Biochemist: The target is the bacterial phosphoribosylformylglycinamidine synthase subunit PurS: MKVRVHVQRRPGIADPEGSTTAQALRSLGFDGVQEVSIGRAIDVEVATDDAGSALDQVEAMCKQLLTNPVLEDFDLEVLA

The starting antibody Fv, with its heavy (HC) and light (LC) chains each numbered sequentially, is: VH: EVQLVESGGGLVQPGGSLRLSCAASGYTSSSFYMNWVRQAPGKGLEWMGWIYAYDDDTIYADSVKGRFTFSLDTSKSTAYLQMNSLRAEDTAVYYCARSYGRGAMHYWGQGTLVTVSS VL: DIQMTQSPSSLSASVGDRVTITCKASQNIYNRLAWYQQKPGKAPKALIYSASILQSGVPYRFSGSGSGTDFTLTISSLQPEDFATYYCQQYSSSPYTFGQGTKVEIK

Here is the predicted structure of the unmutated complex.
Amino acid sequence: MKVRVHVQRRPGIADPEGSTTAQALRSLGFDGVQEVSIGRAIDVEVATDDAGSALDQVEAMCKQLLTNPVLEDFDLEVLA
Amino acid sequence: EVQLVESGGGLVQPGGSLRLSCAASGYTSSSFYMNWVRQAPGKGLEWMGWIYAYDDDTIYADSVKGRFTFSLDTSKSTAYLQMNSLRAEDTAVYYCARSYGRGAMHYWGQGTLVTVSS
Amino acid sequence: DIQMTQSPSSLSASVGDRVTITCKASQNIYNRLAWYQQKPGKAPKALIYSASILQSGVPYRFSGSGSGTDFTLTISSLQPEDFATYYCQQYSSSPYTFGQGTKVEIK
Repeated sequence: MKVRVHVQRRPGIADPEGSTTAQALRSLGFDGVQEVSIGRAIDVEVATDDAGSALDQVEAMCKQLLTNPVLEDFDLEVLA
Repeated sequence: EVQLVESGGGLVQPGGSLRLSCAASGYTSSSFYMNWVRQAPGKGLEWMGWIYAYDDDTIYADSVKGRFTFSLDTSKSTAYLQMNSLRAEDTAVYYCARSYGRGAMHYWGQGTLVTVSS
Repeated sequence: DIQMTQSPSSLSASVGDRVTITCKASQNIYNRLAWYQQKPGKAPKALIYSASILQSGVPYRFSGSGSGTDFTLTISSLQPEDFATYYCQQYSSSPYTFGQGTKVEIK
């Protein structure tokens, strides 16, 4: 079973890559750009057919390794 | 499959106390957020706070802070809501709802009714 | 506290209609927006989270869009089973807050 981890900065935490990207887009003439937010997706395949078990294991992986709990939030998606 | 079942609702007099349970079934870890949400009859939804299973860290909404206490028994995969000093305005259906990380509430229990009346 | 305002408060529509519900936040909530469906006498059910990600098992006729302060839930072709009240909810900052709800009635 495949689970996608959506990782993004916690609300209010600086996103320098996003800010720099937004400024570059405005410089290219995309004047309506208000905000750019940059995160990552991590797809994890887990050897189970139970969605609850897959989500629990991946949550533990996020806590222990895949995300930085000081700077980042995550949410999980079970992929079809 | 993740399933949540609330229990312990009933009729209680103002000033009384009641403890609600939220039993998780399916395969669950000891590392989850449990939210509590209530809905007064004919009204919208009110978030009451969460407890984090990893370290028992809690957040309470101001409306319940000091009167309500969240707790967990991770060996039974059960969350508890201790309600004290109950008031008529606490009459509601009480839901537990599970989040992954500081995310959305993906799974909800069926709710349990608490009625605070003389 | 972040206030969430839904529009409309209620609507009536025919089977097959495209239905749009909007939700406005009083401040930037980024993409931390979920949509829930609640049928009479039942618990809420998650439909959409992170503004646009569909909960597993939810029909594709449901979709979400928006970021920042303005968000939309769309039902592309309303079905009889879509009679319910819909709530938006922000989880950007504590306390988490819900919109007042939108009741959808089938003509």

Every structure and binding outcome here comes from computation rather than experiment.

Is the variant with HC D57E, HC M105F and LC Q55L a predicted gain, loss or neutral for binding?

Structural biologist: A predicted loss. These positions, in CDR-H2, CDR-H3 and CDR-L2, have no steady target contact to begin with, and the variant cannot be placed reliably, so contacts don't explain it. The start remains the running best.

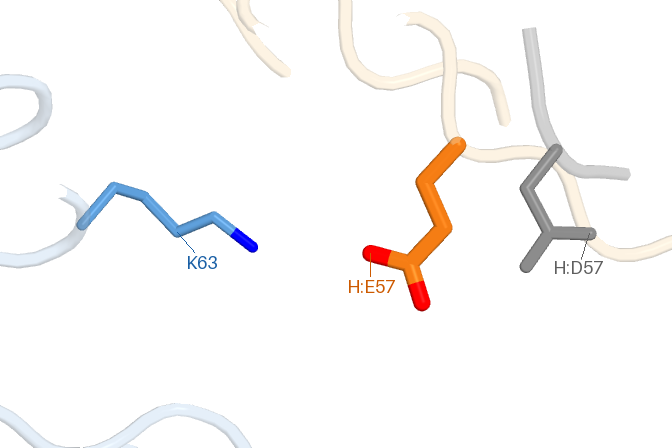
HC D57E near target Lys63, with the old side chain gray, the new one orange and target residues blue. Each close-up shows one of several predicted models, with close polar atoms joined by dashes; the text goes by what most predictions agree on, which may be fewer bonds.

Biochemist: Is HC F32I with HC Y100F and HC R102Q predicted to bind more strongly than the running best?

Structural biologist: No, much more weakly. In CDR-H3, Tyr100 packs against target Leu55, Glu59 and Leu76, while Arg102 forms a salt bridge with target Asp73. Phe32 in CDR-H1 only grazes the target. Glutamine cannot keep that charge pair, but with three edits and no dependable pose, the cause stays open.

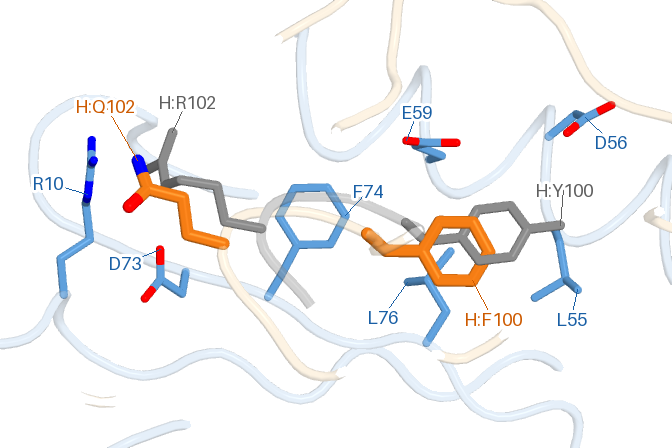
HC Y100F and R102Q with target Arg10, Leu55, Glu59, Asp73 and Leu76.

Biochemist: Would you categorise LC Y49K as affinity-enhancing, affinity-reducing or affinity-neutral in the model?

Structural biologist: Affinity-reducing, as modelled. This framework tyrosine lies against target Asp75 and hydrogen-bonds to the backbone of target Leu76. Lysine might seem suited to an acidic strand, but the variant finds no convincing pose. I infer that ring packing matters more here than charge.

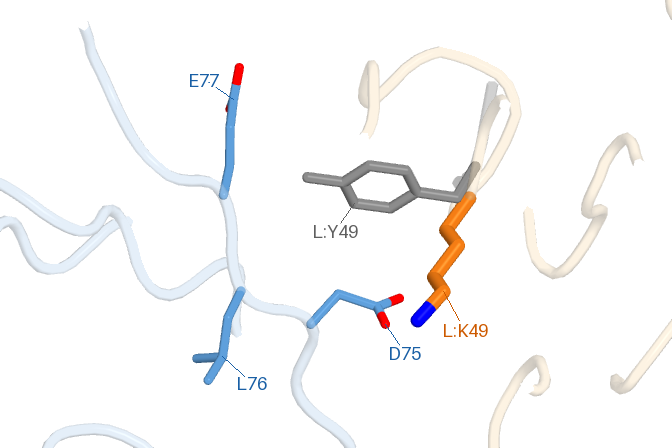
LC Y49K beside target Asp75, Leu76 and Glu77.

Biochemist: How do the predictions label HC T28N, Y52K and G103R together: gain, loss or neutral?

Structural biologist: A large predicted loss, with the binding geometry unresolved. Tyr52 in CDR-H2 rests on target Lys63, so lysine could bring repulsion. Thr28 in CDR-H1 and Gly103 in CDR-H3 make only glancing contact, though arginine needs far more room than glycine.

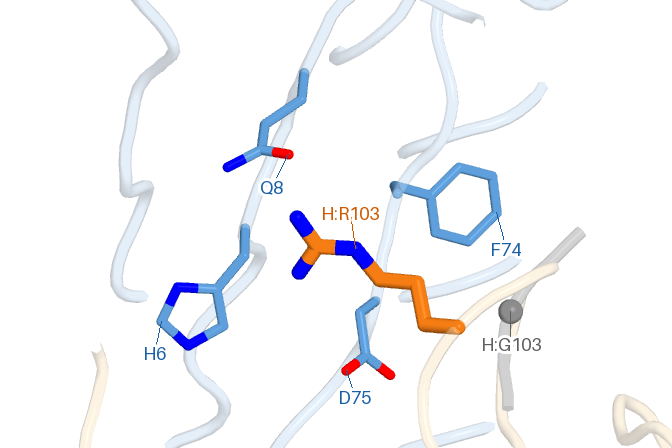
HC G103R with target His6, Gln8, Phe74 and Asp75.

Biochemist: Should we expect a stronger binder from HC T28E, S29N and Y107L?

Structural biologist: No, a far weaker one is expected. Thr28 and Ser29 in CDR-H1 sit by target Asp56, and Tyr107 in CDR-H3 brushes target Leu55. An added carboxylate could repel that acidic helix, but no trustworthy pose shows it.

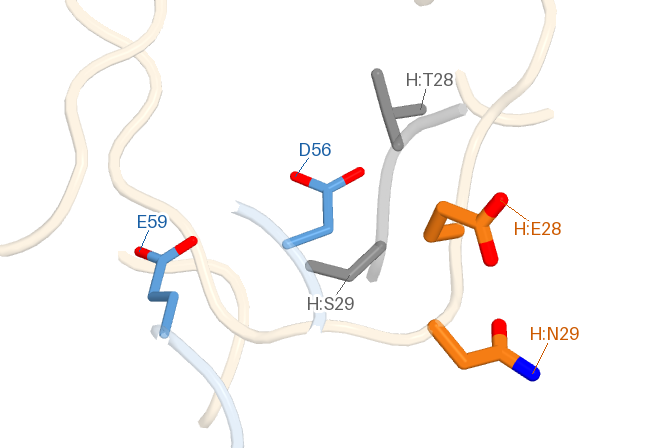
HC S29N and T28E near target Asp56 and Glu59.

Biochemist: What is the computed effect on affinity of HC S29T, HC G103E and LC Y30H?

Structural biologist: Sharply reduced in the calculation, with placement uncertain. Tyr30 in CDR-L1 packs against target Pro11 and Glu35 and hydrogen-bonds to the backbone of target Gly12. Histidine has less reach, and glutamate at HC 103 would sit near target Asp75. Either might hurt, as might branching at HC 29.

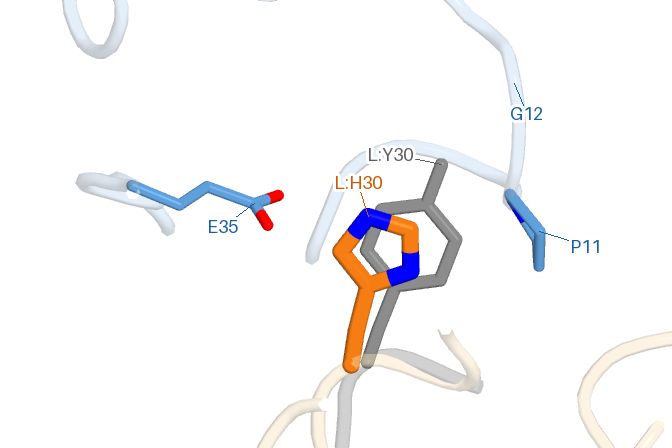
LC Y30H, laid onto the earlier design's pose, with target Pro11, Gly12 and Glu35.

Biochemist: Gain, loss or neutral in the model for HC S29T with LC Q55L and LC S94D?

Structural biologist: A modelled loss. Only HC Ser29 has a steady contact, against target Asp56; the LC positions, in CDR-L2 and CDR-L3, have none. Lacking a reliable pose, I can't explain this from contacts.

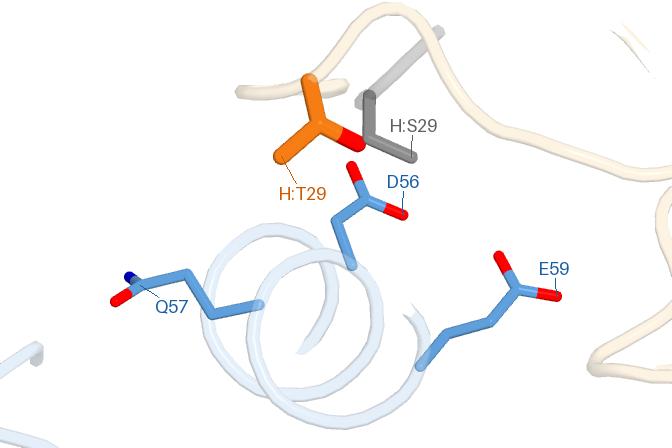
HC S29T with target Asp56, Gln57 and Glu59.

Biochemist: Does HC T28P with LC Y30H and LC R32H beat the running best on predicted binding?

Structural biologist: No, it is predicted to be far weaker and doesn't dock convincingly. Arg32 in CDR-L1 hydrogen-bonds to target Gln8 and the Arg9 backbone, packs against Pro11 and forms a salt bridge with Asp73. A short, mostly neutral histidine is unlikely to do all that, though the other edits may contribute.

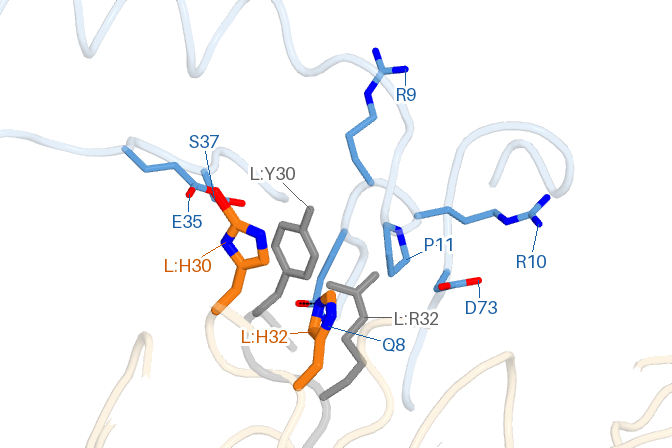
LC R32H and Y30H with target Gln8, Arg9, Pro11, Glu35 and Asp73.

Biochemist: Are HC Y54R, Y100S and G103A expected to enhance affinity, reduce it or leave it alone?

Structural biologist: The expectation is a steep reduction. Serine removes the ring lying on target Leu55 and Leu76, arginine at 54 in CDR-H2 puts positive charge by target Lys63, and alanine may constrain CDR-H3. These remain inferences, since the pose is unsettled.

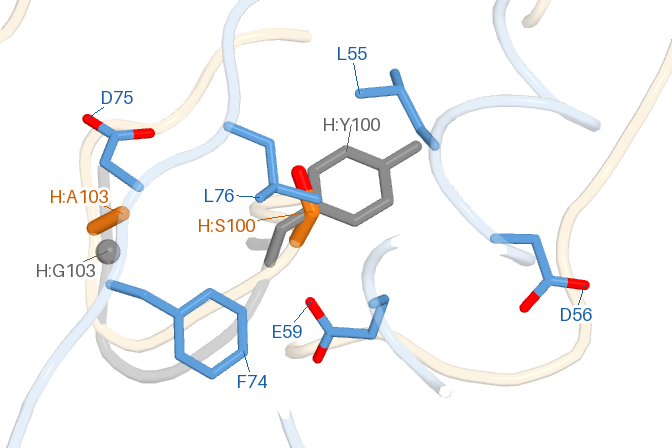
HC Y100S and G103A with target Leu55, Glu59, Phe74, Asp75 and Leu76.

Biochemist: Which predicted label fits HC Y100V, LC Y30L and LC Y91K: gain, loss or neutral?

Structural biologist: Loss, and a large one in the model, with no credible pose. Two packing rings go at once, from the target's leucine patch and its Pro11 loop. Tyr91 in CDR-L3 only skims target Asp75.

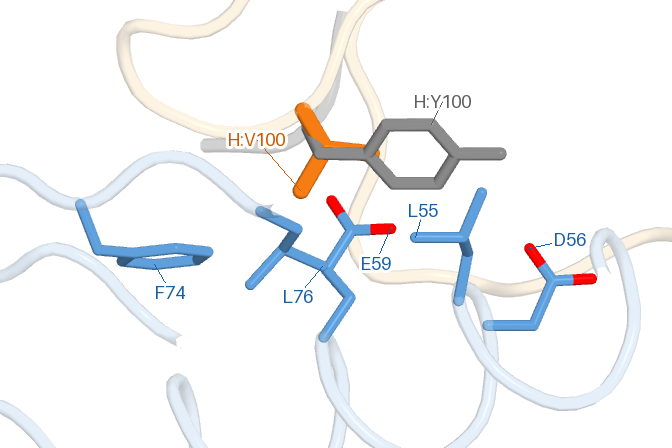
HC Y100V, laid onto the earlier design's pose, with target Leu55, Glu59, Phe74 and Leu76.

Biochemist: Is HC Y100L alone a stronger binder by prediction?

Structural biologist: No, it is predicted to be much weaker and can't be placed with confidence. This isolates the position, and hydrophobicity alone seems insufficient. Spanning target Leu55, Glu59 and Leu76 probably takes a broad, flat ring.

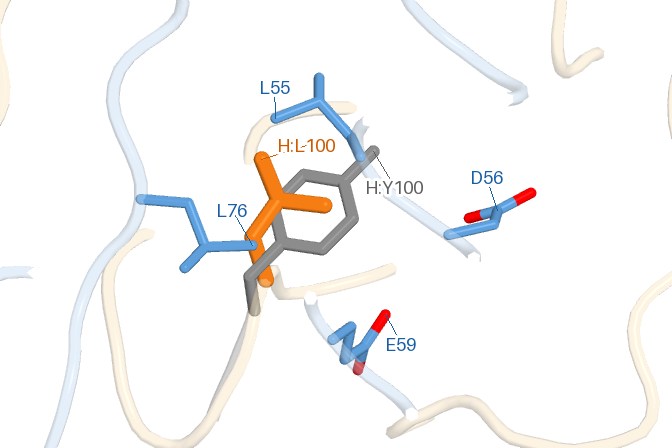
HC Y100L with target Leu55, Asp56, Glu59 and Leu76.

Biochemist: How does the model categorise HC T28V, S31N and G103V for affinity?

Structural biologist: As strongly affinity-reducing, with an unreliable pose. All three original residues touch the target only lightly, Ser31 in CDR-H1 at target Glu59 and Lys63. Every replacement of Gly103 has fared badly, hinting at limited room or a need for flexibility, but always alongside other edits.

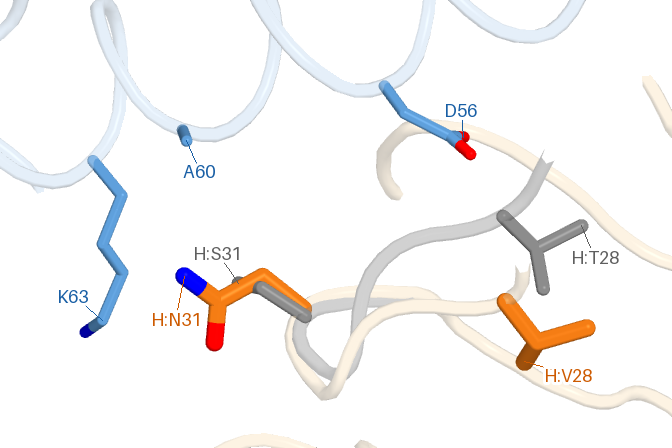
HC S31N and T28V, laid onto the earlier design's pose, with target Asp56, Ala60 and Lys63.

Biochemist: Is LC R32T a computed gain, loss or neutral?

Structural biologist: A large computed loss from one edit, leaving no dependable pose. Threonine has neither the charge to pair with target Asp73 nor, presumably, the length to link it with Gln8, Arg9 and Pro11. The start is still the running best.

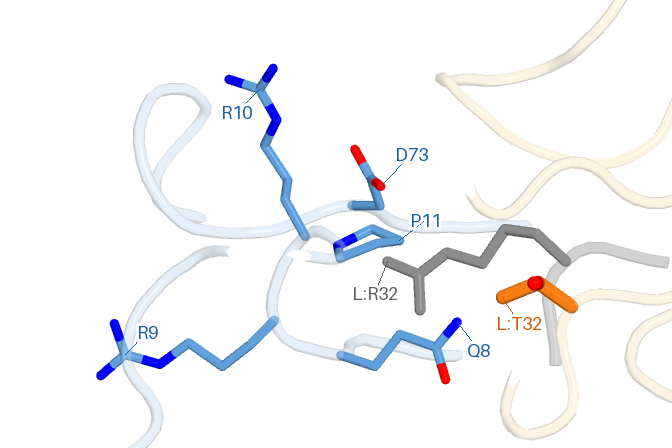
LC R32T with target Gln8, Arg9, Arg10, Pro11 and Asp73.

Biochemist: Is HC Y52D predicted to be stronger than the running best?

Structural biologist: Yes, predicted stronger, and it becomes the running best. Where tyrosine packed against target Lys63, aspartate forms a salt bridge. Elsewhere, target Asp75 trades hydrogen bonds from HC Ala104 and His106 for one from LC Ser50, and HC Ser29 stops packing on target Asp56. Complementary charge probably outweighs those losses, which fits the poor showing of the variant with lysine here.

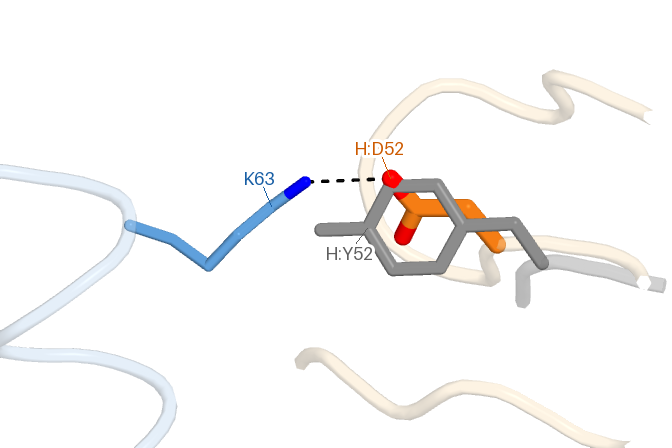
HC Y52D beside target Lys63.

Biochemist: On that background, are HC Y54S, HC Y100F and LC Y49F affinity-enhancing, reducing or neutral in the model?

Structural biologist: Affinity-enhancing, as modelled, and all three carry forward. HC Phe100 keeps tyrosine's packing, while HC Ser54 largely withdraws from target Lys63. LC Phe49 gives up the backbone hydrogen bond but packs along target Asp75, Leu76 and now Glu77. Asp75 regains its bonds to HC Ala104 and His106, dropping LC Ser50, and HC Tyr107 settles on target Leu55. No edit can take sole credit, but both rings seem able to spare their hydroxyls.

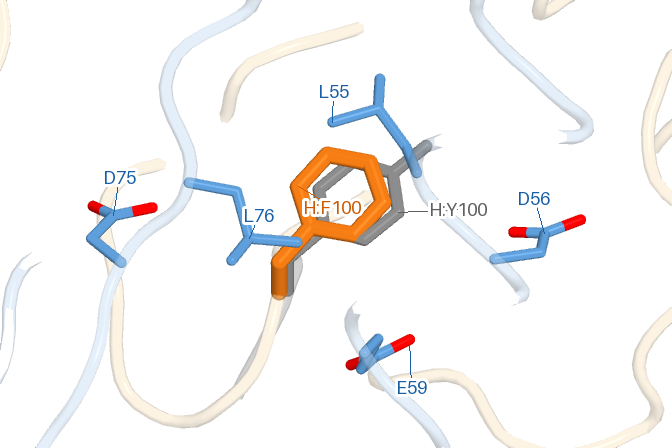
HC Y100F with target Leu55, Asp56, Glu59, Asp75 and Leu76.

Biochemist: Predicted gain, loss or neutral for HC D52Q, HC A104N and LC R32Q?

Structural biologist: A large predicted loss, so none is kept. HC Gln52 hardly reaches target Lys63. LC Gln32 still packs on target Pro11 and hydrogen-bonds to Asp73, but loses Gln8 and Arg9. HC Asn104 in CDR-H3 bonds to target Asp75, as alanine's backbone did. Two salt bridges disappear, which likely matters most: glutamine supplies polarity without charge.

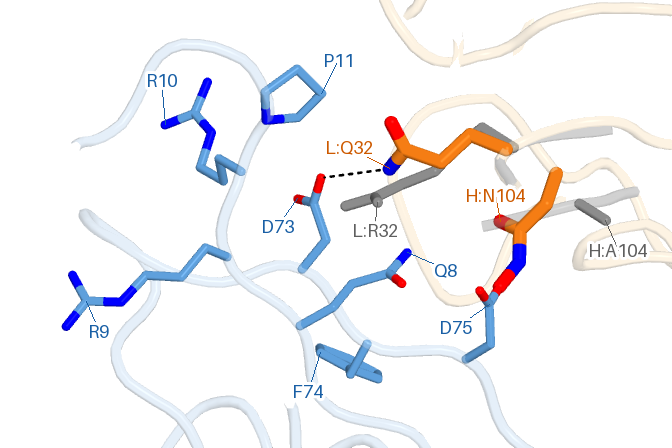
LC R32Q and HC A104N with target Gln8, Arg9, Pro11, Asp73 and Asp75.

Biochemist: Do HC G26Y, F32P and F100Y give a stronger predicted binder than the running best?

Structural biologist: Yes, stronger by prediction, and this is the new running best. In CDR-H1, Tyr26 packs on target Gly52, where glycine merely skimmed target Asp50. Pro32 stays marginal, but the Ser31 backbone gains a hydrogen bond to target Lys63, perhaps through a reshaped loop. Tyr100 packs as phenylalanine did. HC Tyr27 loses its packing on target Asp56, and HC Arg102 its bonds to the target backbone. The edits' shares can't be separated.

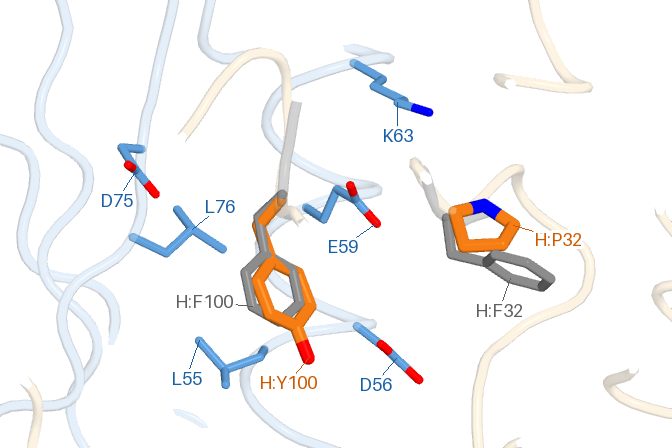
HC F100Y and F32P with target Leu55, Glu59, Lys63 and Leu76.

Biochemist: How would the model categorise HC Y33E, R98S and R102S for affinity?

Structural biologist: Strongly affinity-reducing in the model, so they are dropped. Glu33 in CDR-H1 turns packing on target Lys63 into a salt bridge, but sits near the like charge of target Glu59. In CDR-H3, Ser98 loses arginine's salt bridges to target Asp56 and Glu59. Ser102 escapes the like charge of target Arg10 and bonds to Phe74 and Asp75, but gives up packing on Arg10 and Asp73. I infer that the new bonds can't repay stripping positive charge from an acidic site.

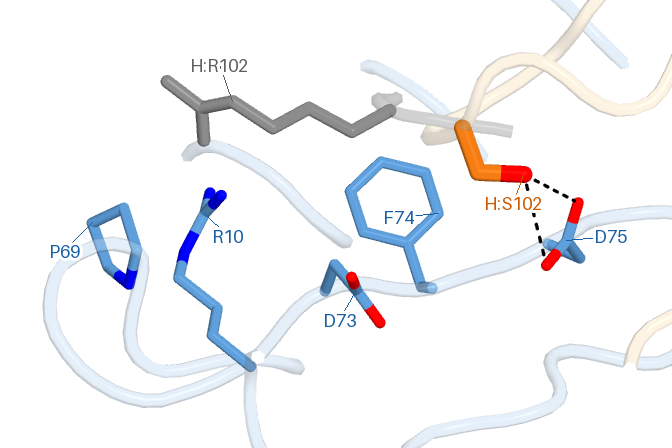
HC R102S with target Arg10, Pro69, Asp73, Phe74 and Asp75.

Biochemist: Which design is best overall?

Structural biologist: The one with HC G26Y, F32P, Y52D and Y54S plus LC Y49F, with HC 100 back to tyrosine. It has a confidently modelled interface and is predicted to bind far better than the start: VH: EVQLVESGGGLVQPGGSLRLSCAASYYTSSSPYMNWVRQAPGKGLEWMGWIDASDDDTIYADSVKGRFTFSLDTSKSTAYLQMNSLRAEDTAVYYCARSYGRGAMHYWGQGTLVTVSS VL: DIQMTQSPSSLSASVGDRVTITCKASQNIYNRLAWYQQKPGKAPKALIFSASILQSGVPYRFSGSGSGTDFTLTISSLQPEDFATYYCQQYSSSPYTFGQGTKVEIK

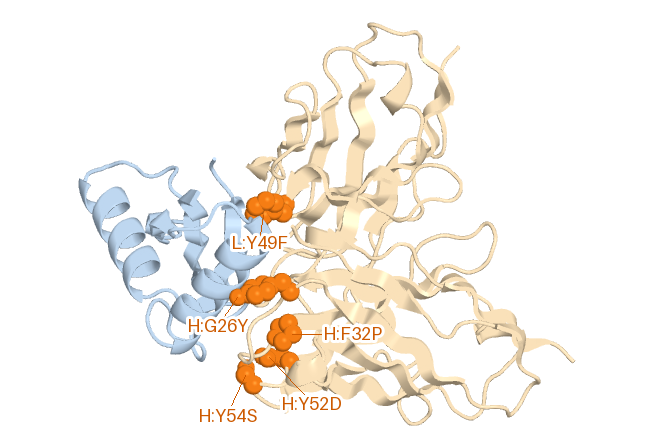
The final complex, with the target pale blue, the binder pale orange and side chains that differ from the start as orange spheres.

Biochemist: What does this target want from a binder?

Structural biologist: The predictions favor charges matched to their neighbours: aspartate at HC 52 for target Lys63, arginine at LC 32 for Asp73 and the Gln8 to Pro11 stretch, and probably arginine at HC 98 for Asp56 and Glu59. They favor an aromatic ring, tyrosine or phenylalanine, at HC 100 over target Leu55 and Leu76, and at LC 49 along Asp75 to Glu77.

Less certainly, since these never change alone, they favor tyrosine at HC 26 and LC 30, arginine at HC 102 and glycine at HC 103. They disfavor aliphatic or small replacements for the key rings, lysine at LC 49, neutral substitutes for the main salt bridges and, tentatively, positive charge facing target Lys63.